Designing a minibinder against ThiS

ThiS is a small sulfur carrier protein used in bacterial thiamine synthesis, and this version came from Gammaproteobacteria. The site in question spanned strand residues, neighboring loops and a short helical stretch.

Target sequence: MIIRVNGQPRDIPESCSAQHLITLLEMQNDKIAMEVNLEIVPRSTYSDFILKADDNVEIVRAIGGGKL

Starting binder, 82 residues: QNNIFEEIEDFSEGIDMILKRLYKETGSEEVEAAIEFFSFEMKNFKEEIKDLDEEDIREKFEAFRLSIRKYIRNLKKKLKLQ

Backbone model:
């Protein structure tokens, strides 16, 4: 299914969770904030949040936050 | 696990990260003020819910999230007009 991530179309598996998307993007070790359709998805809910076709996803990385 | 307090903290961190990125991108004093405004609103919200049960906390949190989303959307519109 197709979603938009930071304005770019991306083909992802059906029933893809927010956590699975983060792993596909290789951001699992980054401190991030995620919005889906202008709603913050709390980090503690990533594994339970199932993305839908045509979702608009915005991902922001921490400023000055440690990596790792 | 869906601990409501953990969800609230995750939300707080997410909004703070969005606002700090906006400030880095724009240099806007209005965004800088929004960072402080949100910090104050989070403190007041946490005080409002501290004696409530989880069901009431979730209801108030939903309303709070929607009000903050509206505030952020309006802030972004103002930046485009400046």
């Amino acid at each position: 299914m197709i979603i938009r991530v930071n304005g770019q179309p991306r083909d992802i598996p059906e029933s893809c969770s927010a956590q699975h998307l983060i792993t596909l993007l290789e951001m699992q070790n980054d401190k991030i904030a995620m919005e889906v359709n202008l709603e913050i998805v709390p980090r503690s809910t990533y594994s339970d949040f199932i993305l839908k076709a045509d979702d608009n996803v915005e991902i922001v990385r921490a400023i000055g936050g440690g990596k790792l | 696990q869906n601990n409501i307090f953990e969800e609230i903290e995750d939300f707080s961190e997410g909004i703070d990260m969005i606002l700090k990125r906006l400030y880095k991108e724009t240099g806007s004093e209005e965004v800088e003020a929004a960072i402080e405004f949100f910090s104050f609103e989070m403190k007041n919200f946490k005080e409002e819910i501290k004696d409530l049960d989880e069901e009431d906390i979730r209801e108030k949190f939903e309303a709070f999230r929607l009000s903050i989303r509206k505030y952020i959307r309006n802030l972004k519109k103002k930046l485009k007009l400046q």

All structures and binding effects here were model predictions, and experiments might show something different. The starting binder had no reliable pose on the target. Each variant was compared with the reference, the best design up to that point, and every mutation was in the binder.

1. With E7->L/I15->L, predicted engagement with the target was greatly enhanced. A defined pose emerged, with the binder's first helix setting L7 against target P42 and L15 against target I40. Trading a charge for leucine plausibly suited the nonpolar proline ring, though the two mutations were not separated. This became the reference.

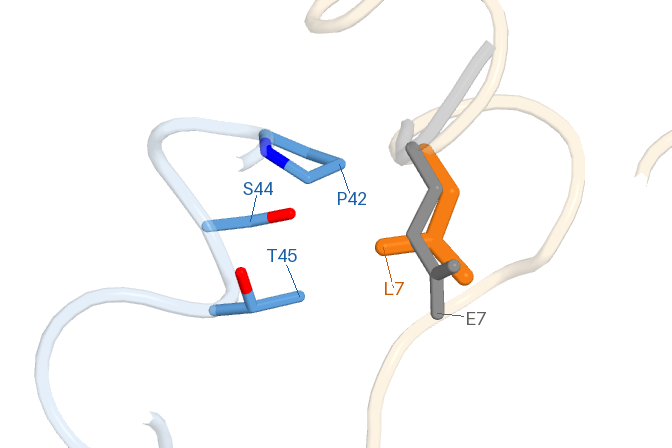
E7->L near target P42, S44 and T45, with the old side chain gray, the new one orange and target residues blue. Only one of the repeated predictions is pictured each time, with dashes for its possible hydrogen bonds; a bond that most other predictions lack is treated as absent in the text.

2. Variant M17->W/L66->N showed a large loss in predicted affinity and no dependable pose. Binder M17 had nestled among target K31, I32, A33, R61 and A62, where a rigid tryptophan may have been too bulky. Binder L66 had no consistent contact, but asparagine there could have weakened the fold.

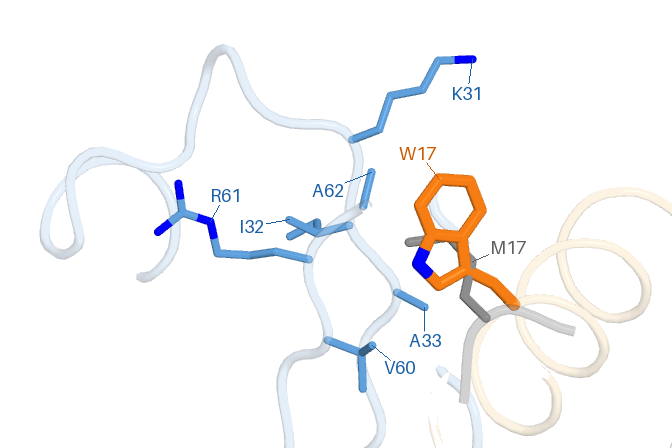
M17->W beside target K31, I32, A33, V60, R61 and A62.

3. With D10->W/I18->V, the modelled binder held the target far less firmly, and its pose became uncertain. Binder D10 had lain against target P42 and R43 and hydrogen-bonded to S44, including its backbone. Tryptophan probably could not reproduce those bonds, while valine shortened the side chain that had covered target A33 and I40.

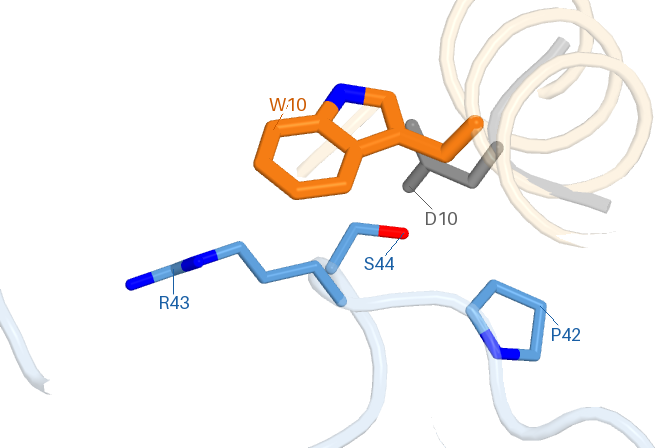
D10->W beside target P42, R43 and S44.

4. D10->P/K76->R was predicted to be a major setback, leaving no clear pose. Binder K76, on the third helix, had formed a salt bridge with target E35, and arginine kept the necessary charge. Proline was the likelier culprit, since it disrupts helices and could not replace D10's bonds to target S44.

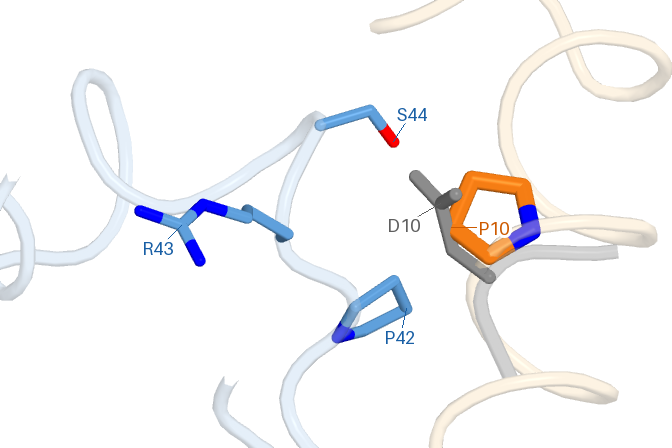
D10->P beside target P42, R43 and S44.

5. When the binder took on L15->F/R69->I, its expected engagement was badly impaired, and it no longer settled into a pose. Phenylalanine may have crowded target I40, which L15 had touched. Isoleucine removed the long, positive side chain that had rested on target L38 and acidic E39. Either could have been responsible.

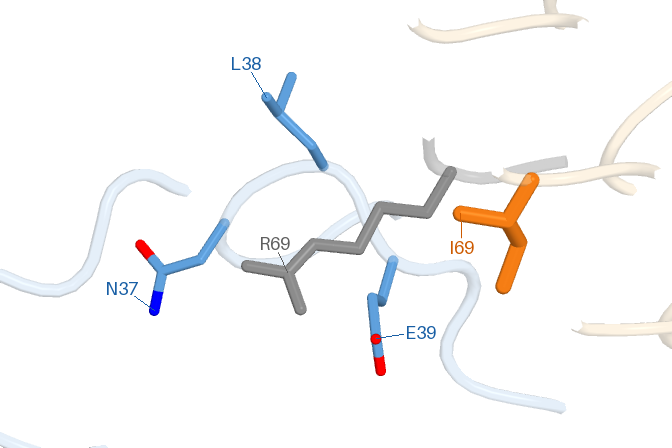
R69->I near target N37, L38 and E39.

6. For N2->D/E6->S/D10->V, the prediction was a steep drop in affinity, with no trustworthy pose. Binder N2 had only grazed target S44, T45 and D48, while E6 had leaned on S44. Valine's inability to take over D10's hydrogen bonds offered one explanation, although all three mutations fell around the same patch.

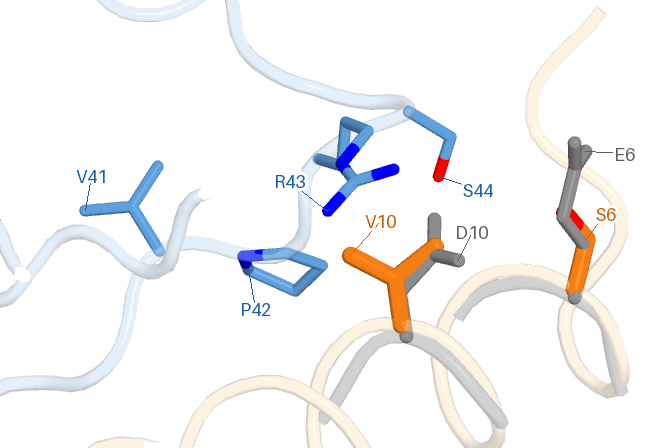
D10->V and E6->S near target V41, P42, R43 and S44, with the variant laid onto the earlier design's pose.

7. With N2->T/D10->Q, the binder was predicted to hold on about as firmly. Q10 kept the hydrogen bonds to target S44 and added one to the R43 backbone, while T2 just brushed S44. Position 10 apparently could do without a charge if the bonding survived. The reference stayed unchanged.

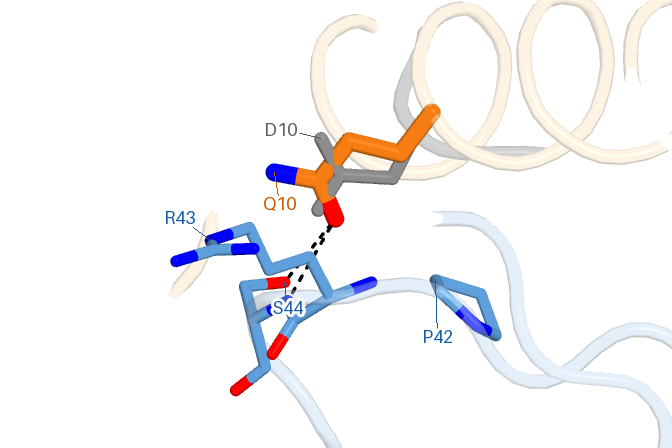
D10->Q beside target P42, R43 and S44.

8. L66->Y was likely a wash for predicted binding. Neither residue touched the target consistently. Neighboring binder R65 gained a hydrogen bond to the target's I40 backbone and contact with P42, but these brought no clear benefit, and the mutation was not kept.

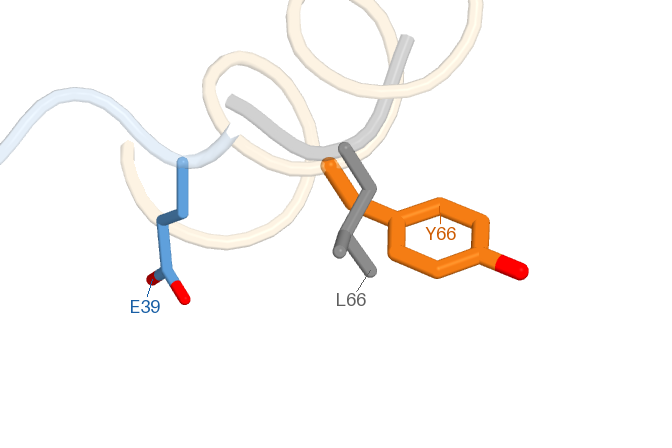
L66->Y with target E39.

9. After R21->F/K76->R, computed engagement was roughly preserved. Binder F21 rested on target V60 as arginine had, and R76 maintained the salt bridge to target E35 while losing lysine's contact with L38. Neither was adopted here, but this tolerance of R76 strengthened the suspicion of proline in variant 4.

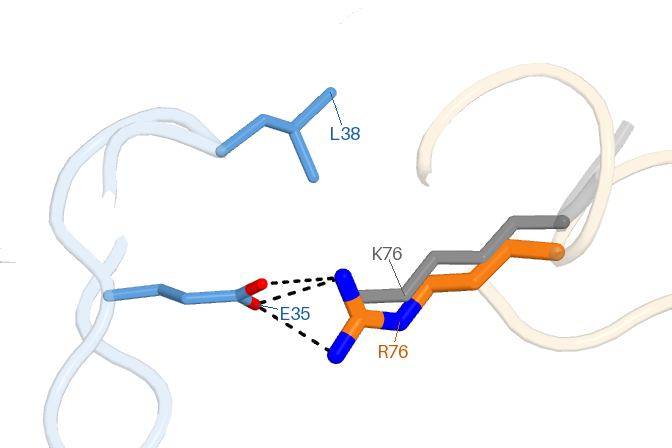
K76->R beside target E35 and L38.

10. Variant L15->T/K24->Y/R73->K brought essentially no change in predicted affinity. The smaller T15 only skimmed target I40, Y24 found no lasting contact, and K73 lay on target L38 as arginine had. A new hydrogen bond from binder D10 to the target's R43 backbone may have helped offset the thinner packing. The reference stood.

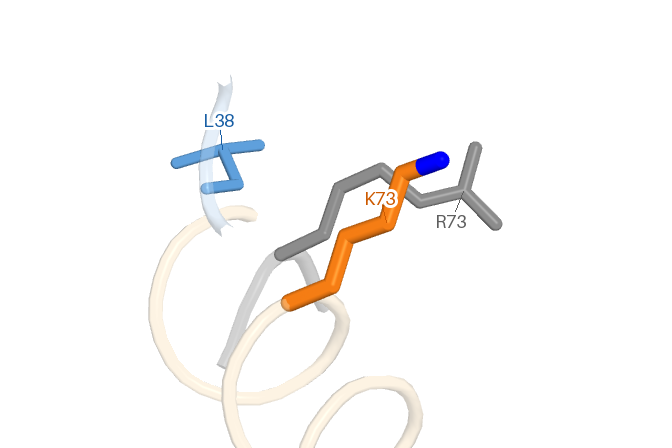
R73->K beside target L38.

11. With G14->T/I72->L, the binder held the target less firmly in the model. T14 pressed on target A33 and I40, which glycine had scarcely reached, and L72 also met I40. However, binder I18 lost its contact with A33. A side chain at position 14 may have propped the helix away from the surface.

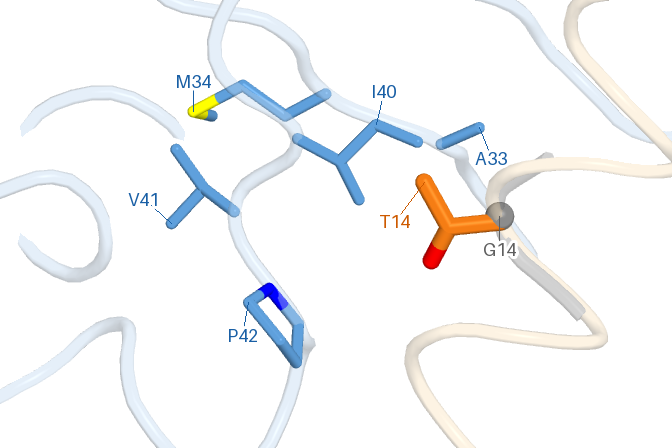
G14->T near target A33, M34, I40, V41 and P42.

12. F11->Y was predicted to be an improvement. Tyrosine lay against target I40 just as phenylalanine had, and binder I18 picked up target V60. The added hydroxyl may have suited a partly exposed position, but it had no evident bonding partner, so the contacts explained little. This became the reference.

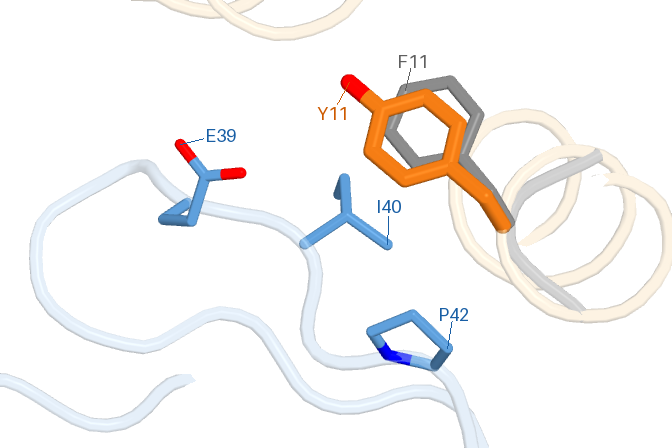
F11->Y near target E39, I40 and P42.

13. Once the binder took on M17->I/K24->H, its predicted engagement was enhanced. I17 kept methionine's contacts with target K31, I32, A33, V60 and A62, giving up R61, and H24 reached target I63, which lysine had not. Binder R21 gained I63 and a hydrogen bond to the R61 backbone, while binder R69 formed a salt bridge with target E39. A compact hydrophobe may have seated the helix better, though the credit could not be divided. Both mutations entered the reference.

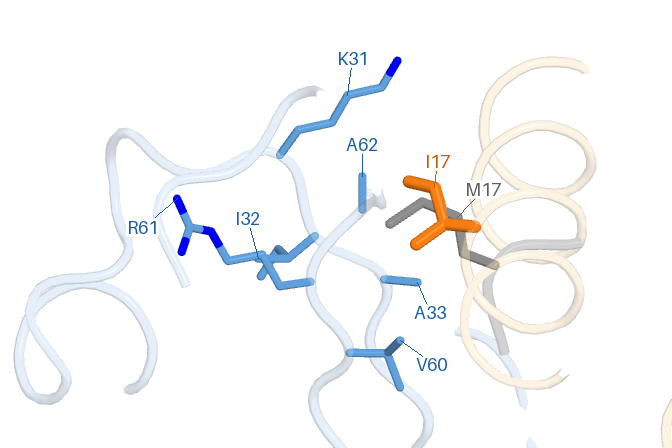
M17->I beside target K31, I32, A33, V60, R61 and A62.

14. Variant E13->Q/I17->K/R69->K suffered a large loss in computed affinity. Q13 gave up glutamate's salt bridge to target K31. K17 lost target V60 and put a positive charge into a largely nonpolar patch beside K31. Since K69 retained its bridge to target E39, the first two mutations seemed the likelier causes.

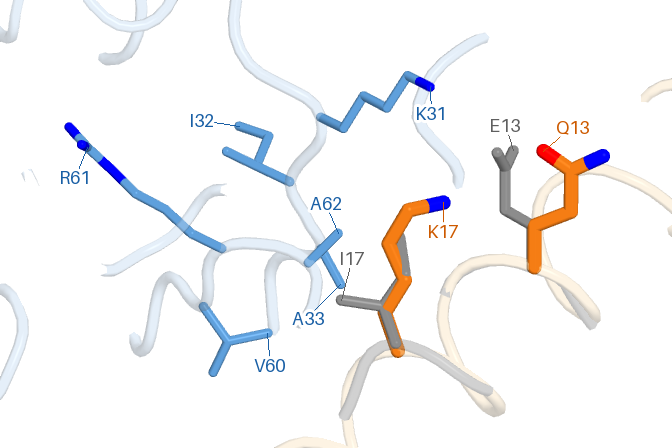
I17->K and E13->Q near target K31, I32, A33, V60, R61 and A62.

15. With D10->N/E13->R/I72->M, the predicted hold was far weaker. The pose shifted, and none of the new residues kept a stable contact, so the bonds to target S44 and K31 vanished. R13 may have been repelled by K31. Asparagine can hydrogen-bond, so its own share of the damage remained unclear.

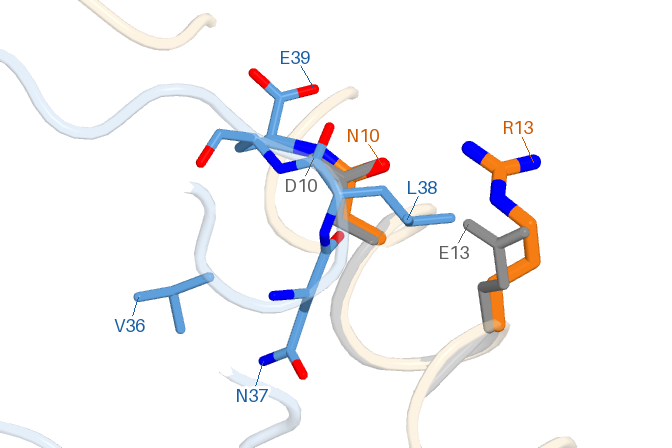
D10->N and E13->R with target V36, N37, L38 and E39, with the old binder laid onto the new pose.

16. L7->V/G14->L/R21->L was a severe setback in the prediction, and no convincing pose remained. Valine offered less reach toward target P42, and L21 could not replicate arginine's hydrogen bond to the target's R61 backbone. Leucine probably also overfilled the space between position 14 and target A33 and I40, echoing variant 11.

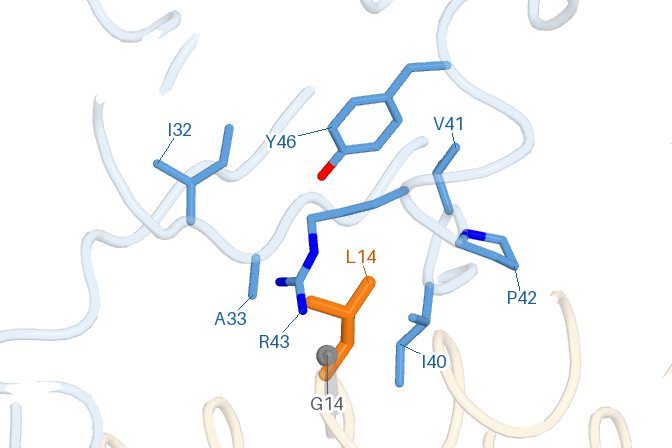
G14->L near target I32, A33, I40, V41, P42, R43 and Y46.

17. With F5->H/L7->I/K76->R, engagement was expected to be enhanced. I7 kept target P42 and added T45, and binder Y11 also reached P42. R76 preserved the bridge to target E35, while position 5 stayed out of steady contact. Fuller packing around P42 was a plausible reason, though no mutation was isolated. All three were kept.

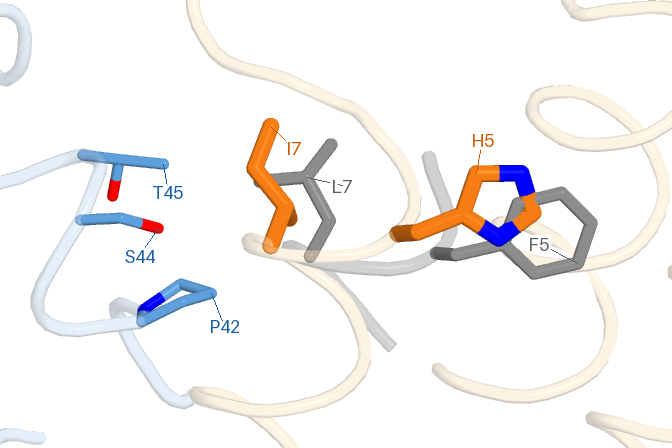
L7->I and F5->H near target P42, S44 and T45.

Variant 17 was the best design overall, with a confidently modelled interface and far better predicted binding than the start. It carried F5->H/E7->I/F11->Y/I15->L/M17->I/K24->H/K76->R.

Final binder: QNNIHEIIEDYSEGLDIILKRLYHETGSEEVEAAIEFFSFEMKNFKEEIKDLDEEDIREKFEAFRLSIRKYIRNLRKKLKLQ

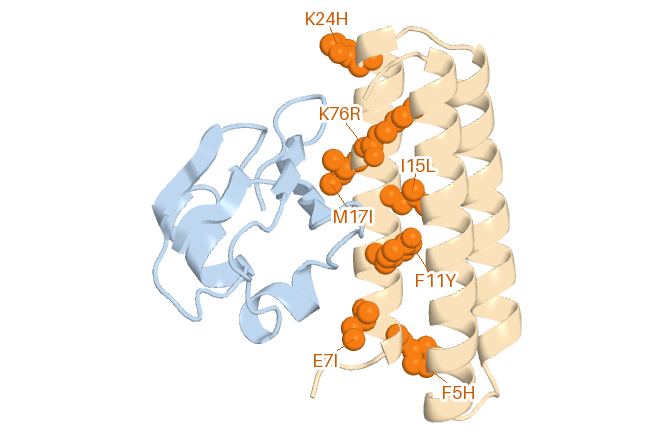
The final complex, with the target pale blue, the binder pale orange and side chains that differ from the start as orange spheres.

The predictions favored a mostly nonpolar face on the binder's first helix: isoleucine at 7 against target P42 and T45, tyrosine at 11 over I40 and P42, leucine at 15 on I40, and isoleucines at 17 and 18 around A33. Position 14 did best as glycine.

Polar contacts surrounded that face. The favored binder had aspartate at 10 bonding to target S44, with glutamine an apparent alternative, and glutamate at 13 opposite K31. Its R21 bonded to the target's R61 backbone and joined H24 against I63. On the third helix, positive side chains at 65 and 69 met target E39, and another at 76 met E35.

The predictions disfavored variants that lost the hydrogen bonds at 10, removed the negative charge at 13, added a side chain at 14, or put tryptophan or lysine at 17. Each of those changes came with other mutations, so the individual warnings remained inferences.